# Mutations across a two-helix interface: a minibinder against an ArsR-family regulator

The target is the ArsR-family transcriptional regulator from *Leptonema illini*; the sequence shown may be one domain of it. The binder is a minibinder of 79 residues.

Target sequence: MFAFLEGLKSMGVPKTEEFNRQQNELAAMARALASPSRVAILEFIYDRDNCTCSEIVDRLPLAQATISRHLKELKENGLIEGRASGTSVLYSINRKKWDLCRARFERFFRR

Starting binder sequence: MDDDDDDIEEIARKALEAALKRWKQVMKQAEELLSSSSSDDDDNNGDIIEMILEAEFAVAMAVFAYFLFRDKRRRKKKG

Backbone model:
């Protein structure tokens, strides 16, 4: 049995809150963002807008397979989106999901 | 105005770097605790989970703060 609520008490989270699906989604999002490599990829995509995996591989000191896996994970979490362009995929920030997640984190800590 | 935005963005970037550094330390500590555990005792697992979640939430907050200030700078420049 997980003692998730007890752990949240140590972090200053209100004691009376129940587990809910929204809190689990926040934890999954935090896990997705907790990676120096994924943060570097996000920063690059944010600066370039509509970039390919090859462009990221050319700029970051990471293997192509590693970057491809991180892109897939970020896309599956909805933080980036991909658009087919010929034989390549163009990646960009998913602004709607990004703003939603930020608002959820702000709401979580405001309480 | 632009100078103030540059300072705030740099402060947020440094906070993000600090959060990631702490996250690395926490993950290393958690890995050591898990490798030394011969049983999945309840109390030990709960402490490890709390430690990981706290570090991950700190990174997430720092990420969102950093990119928020970059968005505000871009919107000011556009409009």
């Amino acid at each position: 049995m997980f003692a998730f609520l007890e752990g949240l008490k140590s972090m200053g989270v209100p004691k009376t809150e129940e587990f809910n699906r929204q809190q689990n989604e926040l934890a999954a999002m935090a896990r997705a963002l907790a990676s120096p490599s994924r943060v570097a990829i996000l920063e690059f995509i944010y600066d370039r807008d509509n970039c390919t995996c090859s462009e990221i591989v050319d700029r970051l000191p990471l293997a192509q397979a590693t970057i491809s896996r991180h892109l897939k994970e970020l896309k599956e979490n909805g933080l980036i989106e991909g658009r087919a362009s010929g034989t390549s995929v163009l990646y960009s920030i998913n602004r709607k999901k990004w703003d939603l997640c930020r608002a959820r984190f702000e709401r979580f800590f405001r309480r | 105005m632009d100078d103030d935005d540059d300072d705030i963005e740099e402060i947020a970037r440094k906070a993000l770097e600090a959060a990631l550094k702490r996250w690395k330390q926490v993950m290393k500590q958690a890995e050591e605790l898990l490798s030394s555990s011969s049983s999945d005792d309840d109390d030990n697992n709960g402490d490890i989970i709390e430690m990981i979640l706290e570090a991950e939430f700190a990174v997430a907050m720092a990420v969102f703060a950093y990119f928020l200030f970059r968005d505000k700078r871009r919107r000011k420049k556009k409009g």

Structures and outcomes alike are computed, not measured: each mutation's effect comes from comparing how a structure prediction model rates the interface with and without it.

## Across the two binder helices

The first design carries one mutation in the binder's helix 2, p.Met61Lys. It is expected to help, and it becomes the best design so far. In the starting design, Met61 lies against the target's Phe105 and Phe109. Lys61 keeps only the contact with Phe109, while elsewhere the binder's Arg13 gains a salt bridge with the target's Glu43. A plausible reason is that a long, flexible lysine can still rest its carbon chain on a phenylalanine while its charge reaches water.

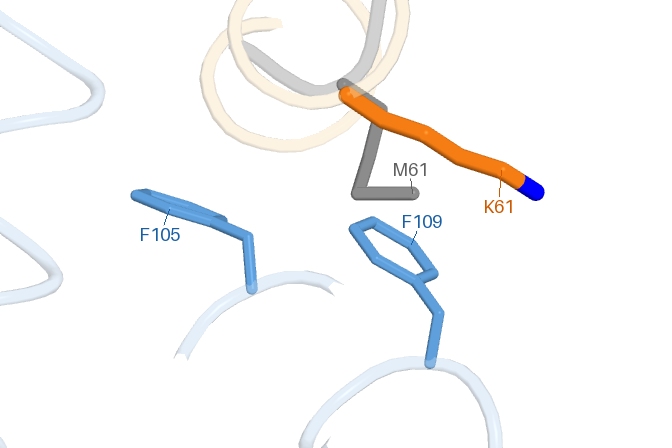
Close-up of p.Met61Lys, with the old side chain in gray, the new one in orange, and the target's Phe105 and Phe109 in blue. Each close-up shows one of several predicted models, with close polar atoms joined by dashes; only those that persist from model to model count as bonds in the text.

The next design combines p.Leu16His in helix 1 with p.Asp71Asn in helix 2. It is far inferior by the score, so the Lys61 design remains the best so far. There, Leu16 makes slight contact with the target's Val39, and Asp71 sits against Tyr46 and forms a salt bridge with Arg95. The new complex has no reliable predicted placement, so its contacts cannot be read. Asparagine carries no charge and cannot keep that salt bridge, which may contribute, but the two mutations are not separated.

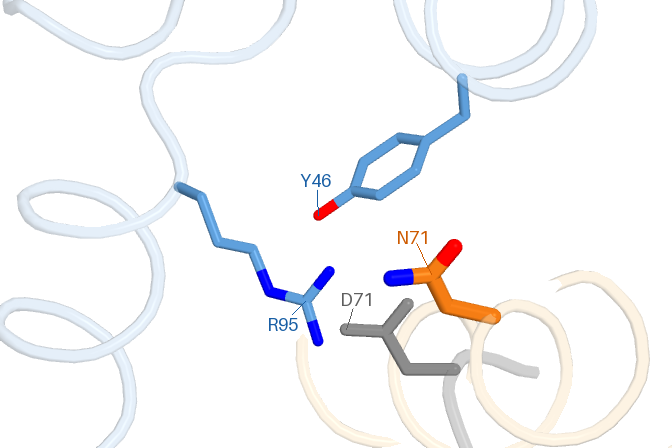
Close-up of p.Asp71Asn, with the target's Tyr46 and Arg95.

Three mutations come together next: p.Leu16Phe and p.Leu20Val in helix 1, and p.Glu56Ile in helix 2. The combination is expected to hurt badly and is not carried forward. In the best design so far, Leu16 lightly touches the target's Val39, Leu20 rests on Pro36, and Glu56 contacts Ala30, Arg31 and Ala34 while pairing with Arg31 in a salt bridge. Isoleucine has no charge to offer Arg31, a likely part of the loss. With no dependable predicted pose, the three effects cannot be divided.

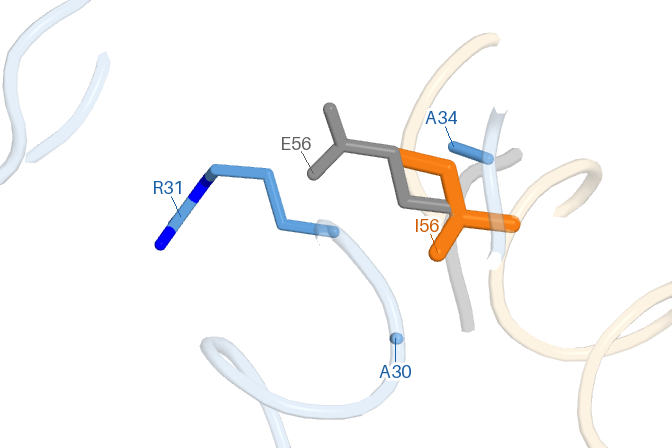
Close-up of p.Glu56Ile, with the target's Ala30, Arg31 and Ala34.

## Around binder residues 51 and 33

A single mutation in helix 2, p.Met51Ser, defines the next design. By the score it is level with the best design so far, which stays in place. Neither Met51 nor Ser51 has a steady contact with the target. Exchanging a greasy side chain for a small polar one here costs no visible contact, in keeping with the flat result.

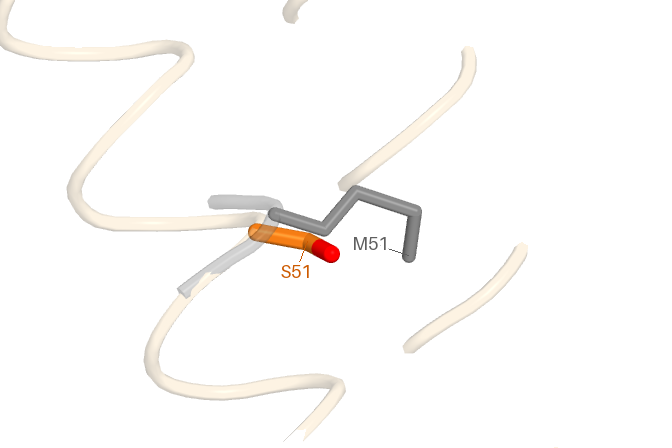
Close-up of p.Met51Ser, where no target residue is close enough to be drawn.

In helix 1, p.Leu33Gln is tried alone. It is expected to make essentially no difference, and the best design so far is unchanged. Leu33 has no steady partner on the target, and neither does Gln33. The swap from nonpolar to polar probably goes unnoticed because the interface does not rely on this side chain.

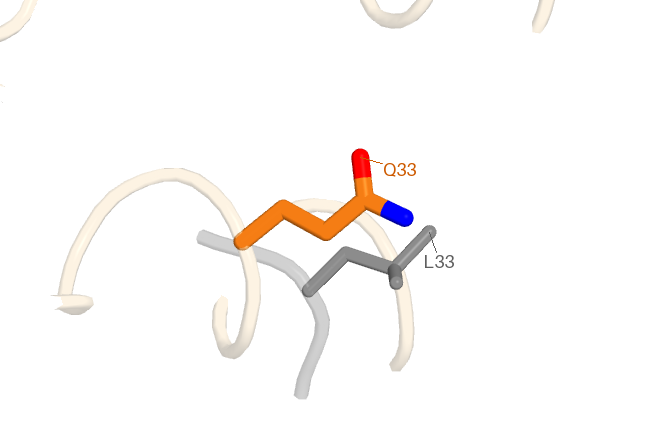
Close-up of p.Leu33Gln, where no target residue is close enough to be drawn.

## The middle and flanks of helix 2

The next design has p.Val59Tyr as its only mutation. It is far inferior by the score, and the best design so far keeps its valine. Val59 sits against the target's Ala34, one small side chain beside another. Tyrosine is much bulkier, and the likeliest reading is that there is too little room for it. The predicted complex loses its dependable placement, so no new contacts can be described. Because the mutation stands alone, the predicted loss belongs to it.

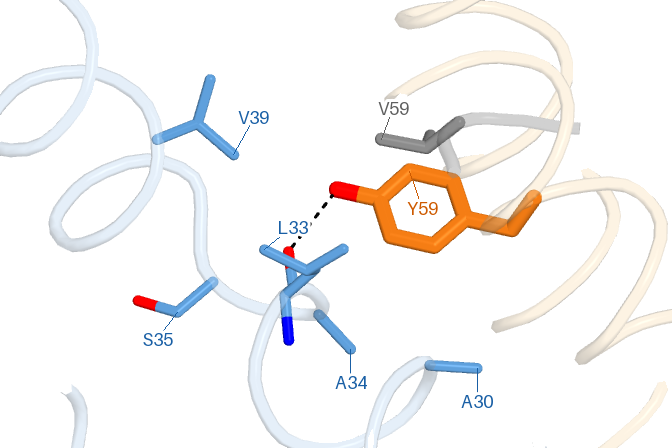
Close-up of p.Val59Tyr, with the target's Ala30, Leu33, Ala34, Ser35 and Val39.

Two mutations follow in helix 2, p.Glu54Thr and p.Arg74Leu. Together they are about equal to the best design so far, and neither is carried forward. Glu54 lies on the target's Phe4, and Thr54 keeps only a trace of that contact. Arg74 lightly touches Tyr46 and Asp47; Leu74 grazes Asp47 alone. The binder's Trp23 also loses its contact with Ser35. The altered contacts at 54 and 74 are mostly weak ones, which may be why so little changes.

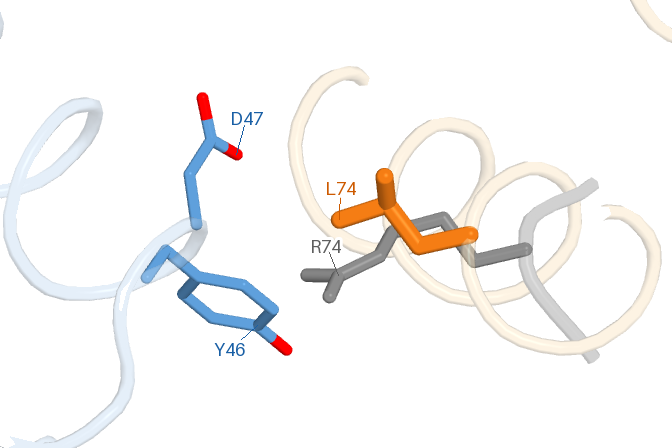
Close-up of p.Arg74Leu, with the target's Tyr46 and Asp47.

Now p.Glu54Phe, p.Lys61Thr and p.Tyr66Asn enter together. This design is expected to hurt severely, and the best design so far stands. In that design, Glu54 contacts the target's Phe4, Lys61 lies on Phe109, and Tyr66 both rests on Glu43 and hydrogen-bonds to it. Asparagine is smaller and lacks the aromatic ring, so losing Tyr66 could matter. Again there is no trustworthy predicted pose, and no single mutation can be blamed.

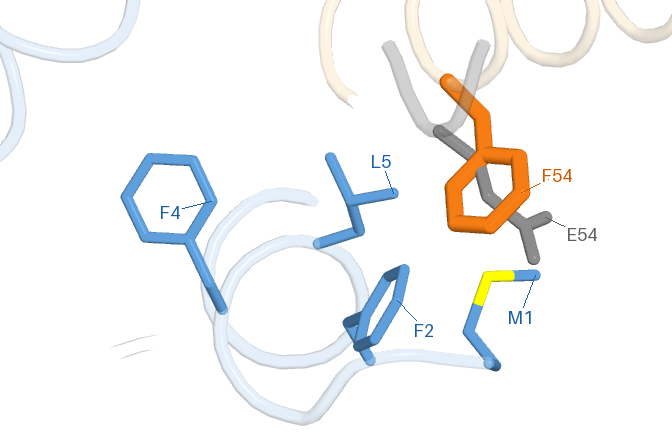
Close-up of p.Glu54Phe, with the target's Met1, Phe2, Phe4 and Leu5.

The pair p.Glu50Asp and p.Phe67Ile comes next. It is inferior by the score, plainly though not drastically, and is set aside. Glu50 touches the target's Met1 and Leu5, and the shorter Asp50 reaches neither steadily. Phe67 spans Leu42, Glu43, Tyr46 and Trp98; Ile67 keeps all but Leu42. Two further contacts vanish: Arg13's salt bridge with Glu43 and Leu53's contact with Phe4. Isoleucine is smaller than phenylalanine and has no ring, which may weaken this patch, but the pairing leaves its share uncertain.

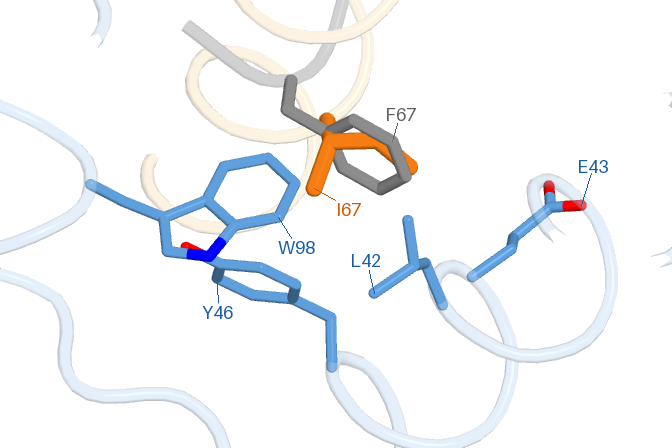
Close-up of p.Phe67Ile, with the target's Leu42, Glu43, Tyr46 and Trp98.

Positions 50 and 54 change together in the next design, through p.Glu50Gln and p.Glu54Ala. The prediction is close to a tie, so the best design so far does not move. Gln50 loses the contacts with the target's Met1 and Leu5, Ala54 loses Phe4, and Leu53 lets go of Phe4 as well. Since all this disappears at no clear predicted cost, these contacts probably contribute little.

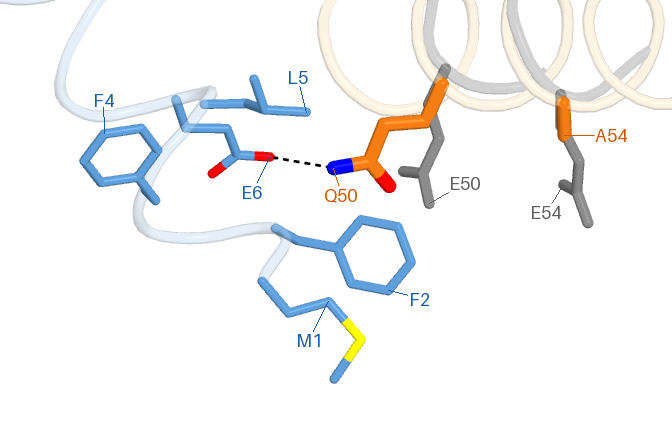
Close-up of p.Glu50Gln and p.Glu54Ala, with the target's Met1, Phe2, Phe4, Leu5 and Glu6.

## The far end of helix 2 and beyond

Near the end of helix 2, p.Phe69Ile is joined by p.Arg70Lys. The pair is superior by the score and becomes the best design so far. Residue 69 has no steady target contact before or after. Lys70 keeps the salt bridge that Arg70 makes with the target's Asp47 and adds contact with Tyr46. Nearby, Asp71 gains a hydrogen bond from its backbone to Tyr46, while Arg74 gains contact with Tyr46 and a salt bridge with Asp49. Lysine preserves the positive charge that suits this acidic corner, and the added contacts fit the gain, although the two mutations are not tested apart.

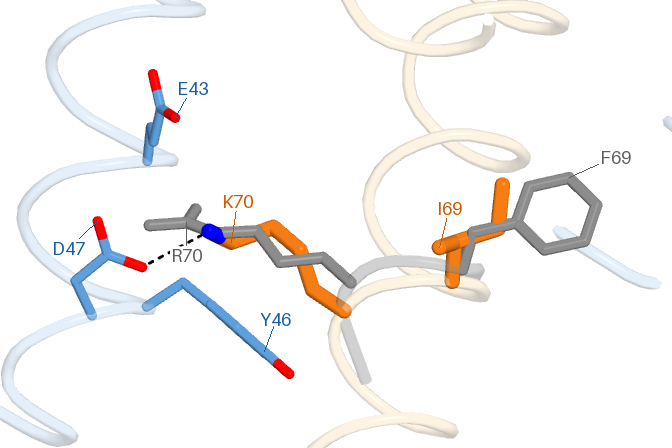
Close-up of p.Arg70Lys and p.Phe69Ile, with the target's Glu43, Tyr46 and Asp47.

The following design adds p.Met1Ser in the binder's opening loop, with p.Met51Ser and p.Arg75Glu in helix 2. It is expected to help, and all three mutations are carried into the new best design so far. None of these positions has a steady target contact, either before or after. The contacts therefore do not explain the gain. The serine at 51 made no clear difference when tried alone in an earlier background, but that does not tell us which mutation matters here.

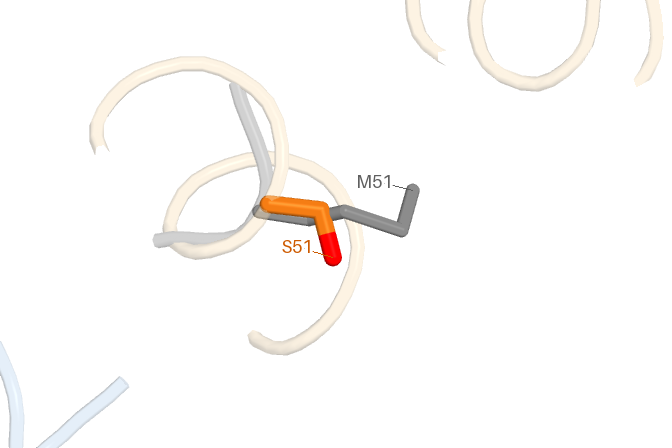
Close-up of p.Met51Ser, where no target residue is close enough to be drawn.

Two contact positions in helix 2 change next, by p.Val59Ile and p.Phe67Asp. The result is far inferior by the score, and both original residues stay. Val59 sits on the target's Ala34, and Phe67 covers Leu42, Glu43, Tyr46 and Trp98. Aspartate replaces a broad aromatic ring with a small negative charge, a poor match for Leu42 and Trp98 and for the acidic Glu43. That is a likely contributor, but the extra bulk of Ile59 may also count, and no reliable pose is predicted.

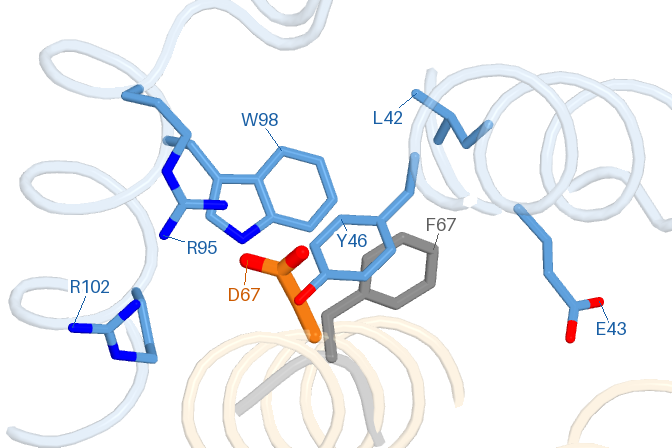
Close-up of p.Phe67Asp, laid onto the earlier design's pose, with the target's Leu42, Glu43, Tyr46, Arg95, Trp98 and Arg102.

## The target's first residues and the Ala34–Pro36 patch

Alone this time, p.Glu50Gln returns. It scores about the same as the best design so far, which is retained. Glu50 touches the target's Met1; Gln50 gives that up and hydrogen-bonds to Lys9 instead. One modest polar contact seems to stand in for another modest contact, with no clear net effect.

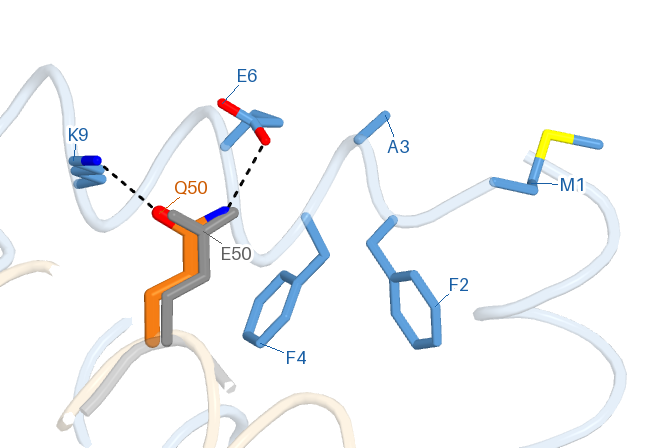
Close-up of p.Glu50Gln, with the target's Met1, Phe2, Ala3, Phe4, Glu6 and Lys9.

The next design pairs p.Asp47Leu with p.Glu50Gln, both in the binder's helix 2. No meaningful change is expected, and neither mutation is kept. The binder's residue 47 has no steady target contact as aspartate or as leucine. Here Gln50 loses Met1 without finding a steady replacement, which again suggests that this contact is dispensable.

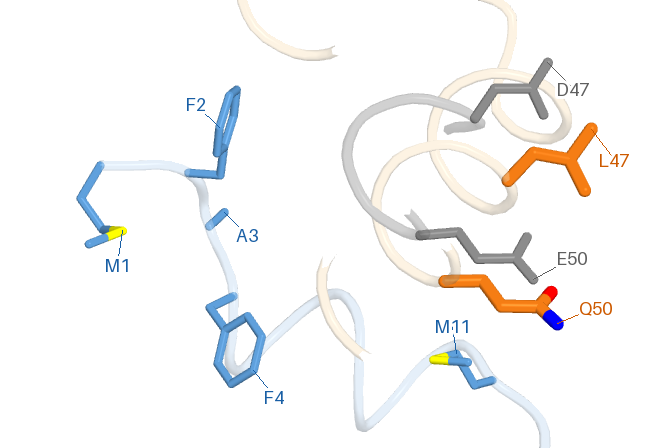
Close-up of p.Glu50Gln and p.Asp47Leu, with the target's Met1, Phe2, Ala3, Phe4 and Met11.

In helix 1, p.Trp23His is tested by itself. It is neither clearly superior nor clearly inferior by the score, so Trp23 remains. The tryptophan lies over the target's Ala34 and Pro36. His23 holds on to Ala34 but loses Pro36, and the neighboring Lys24 loses Pro36 too. Histidine is smaller yet still aromatic, which may be enough to preserve what this position contributes.

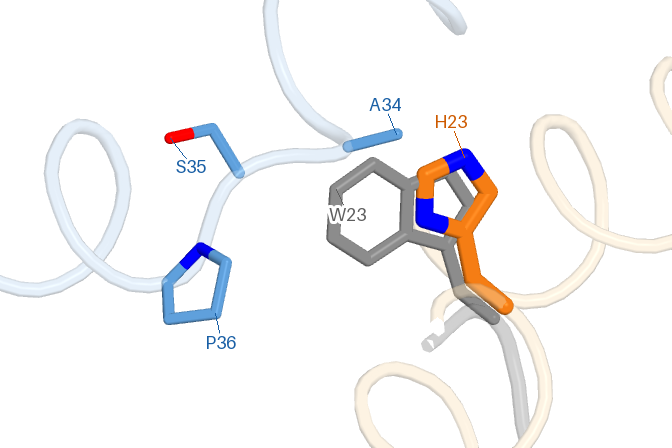
Close-up of p.Trp23His, with the target's Ala34, Ser35 and Pro36.

Another design joins p.Glu10Lys and p.Glu17Asn in helix 1 to p.Glu50Gln in helix 2. It is predicted to perform about as well as the best design so far, without displacing it. Residues 10 and 17 have no steady target contact in either form, despite the change in charge. Glu50's contact with the target's Met1 gives way to faint touches on Met1, Ala3 and Phe4. With so little altered at the interface, a flat result is unsurprising.

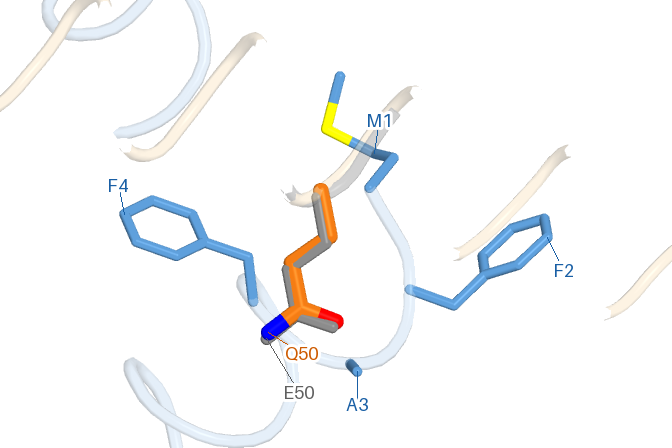
Close-up of p.Glu50Gln, with the target's Met1, Phe2, Ala3 and Phe4.

The overall best is therefore the design that introduced p.Met1Ser, p.Met51Ser and p.Arg75Glu, on top of p.Met61Lys, p.Phe69Ile and p.Arg70Lys. It is expected to be far superior to the starting design.

Final binder sequence: SDDDDDDIEEIARKALEAALKRWKQVMKQAEELLSSSSSDDDDNNGDIIESILEAEFAVAKAVFAYFLIKDKRREKKKG

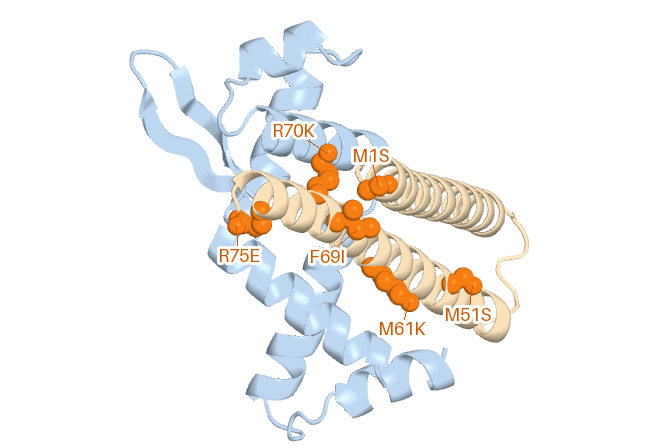
The whole final complex, with the target in pale blue, the binder in pale orange, and the side chains that differ from the start shown as orange spheres.

## What this target wants from a binder

The predictions favor a helix 2 that presents large aromatic side chains to the target's nonpolar surface. Phe57 reaches Phe4, Leu26, Ala27, Ala30, Phe105, Phe108 and Phe109, and Phe64 meets Leu33, Trp98, Cys101, Arg102 and Phe105. Neither was mutated, so their importance is inferred from contacts alone. Phe67 covers Leu42, Glu43, Tyr46 and Trp98; isoleucine and aspartate there both appear in inferior designs, though always with a second mutation.

Beside the target's Ala34, position 59 favors a small nonpolar residue such as valine. Tyrosine is the clearest single change to avoid; isoleucine was tried only alongside p.Phe67Asp. At position 61, lysine is favored over methionine against Phe109.

Charge should match its surroundings. Lysine at 70 suits the target's Asp47 and Tyr46, Asp71 pairs with Arg95, and Glu56 pairs with Arg31. Keeping Tyr66 against Glu43 is also prudent. Losses at 56, 66 and 71 came only in combinations, so these remain cautions, not proven rules.

Other positions look more forgiving. Glutamine at 50, histidine at 23 and glutamine at 33 change little, as do threonine or alanine at 54 in the pairs tried. Leucine at 74 was also tolerated in a pair, but before Arg74 gained its fuller contact with Tyr46. Finally, the gain that came with the mutations at 1, 51 and 75 is a reminder that direct contacts do not account for everything the predictions reward.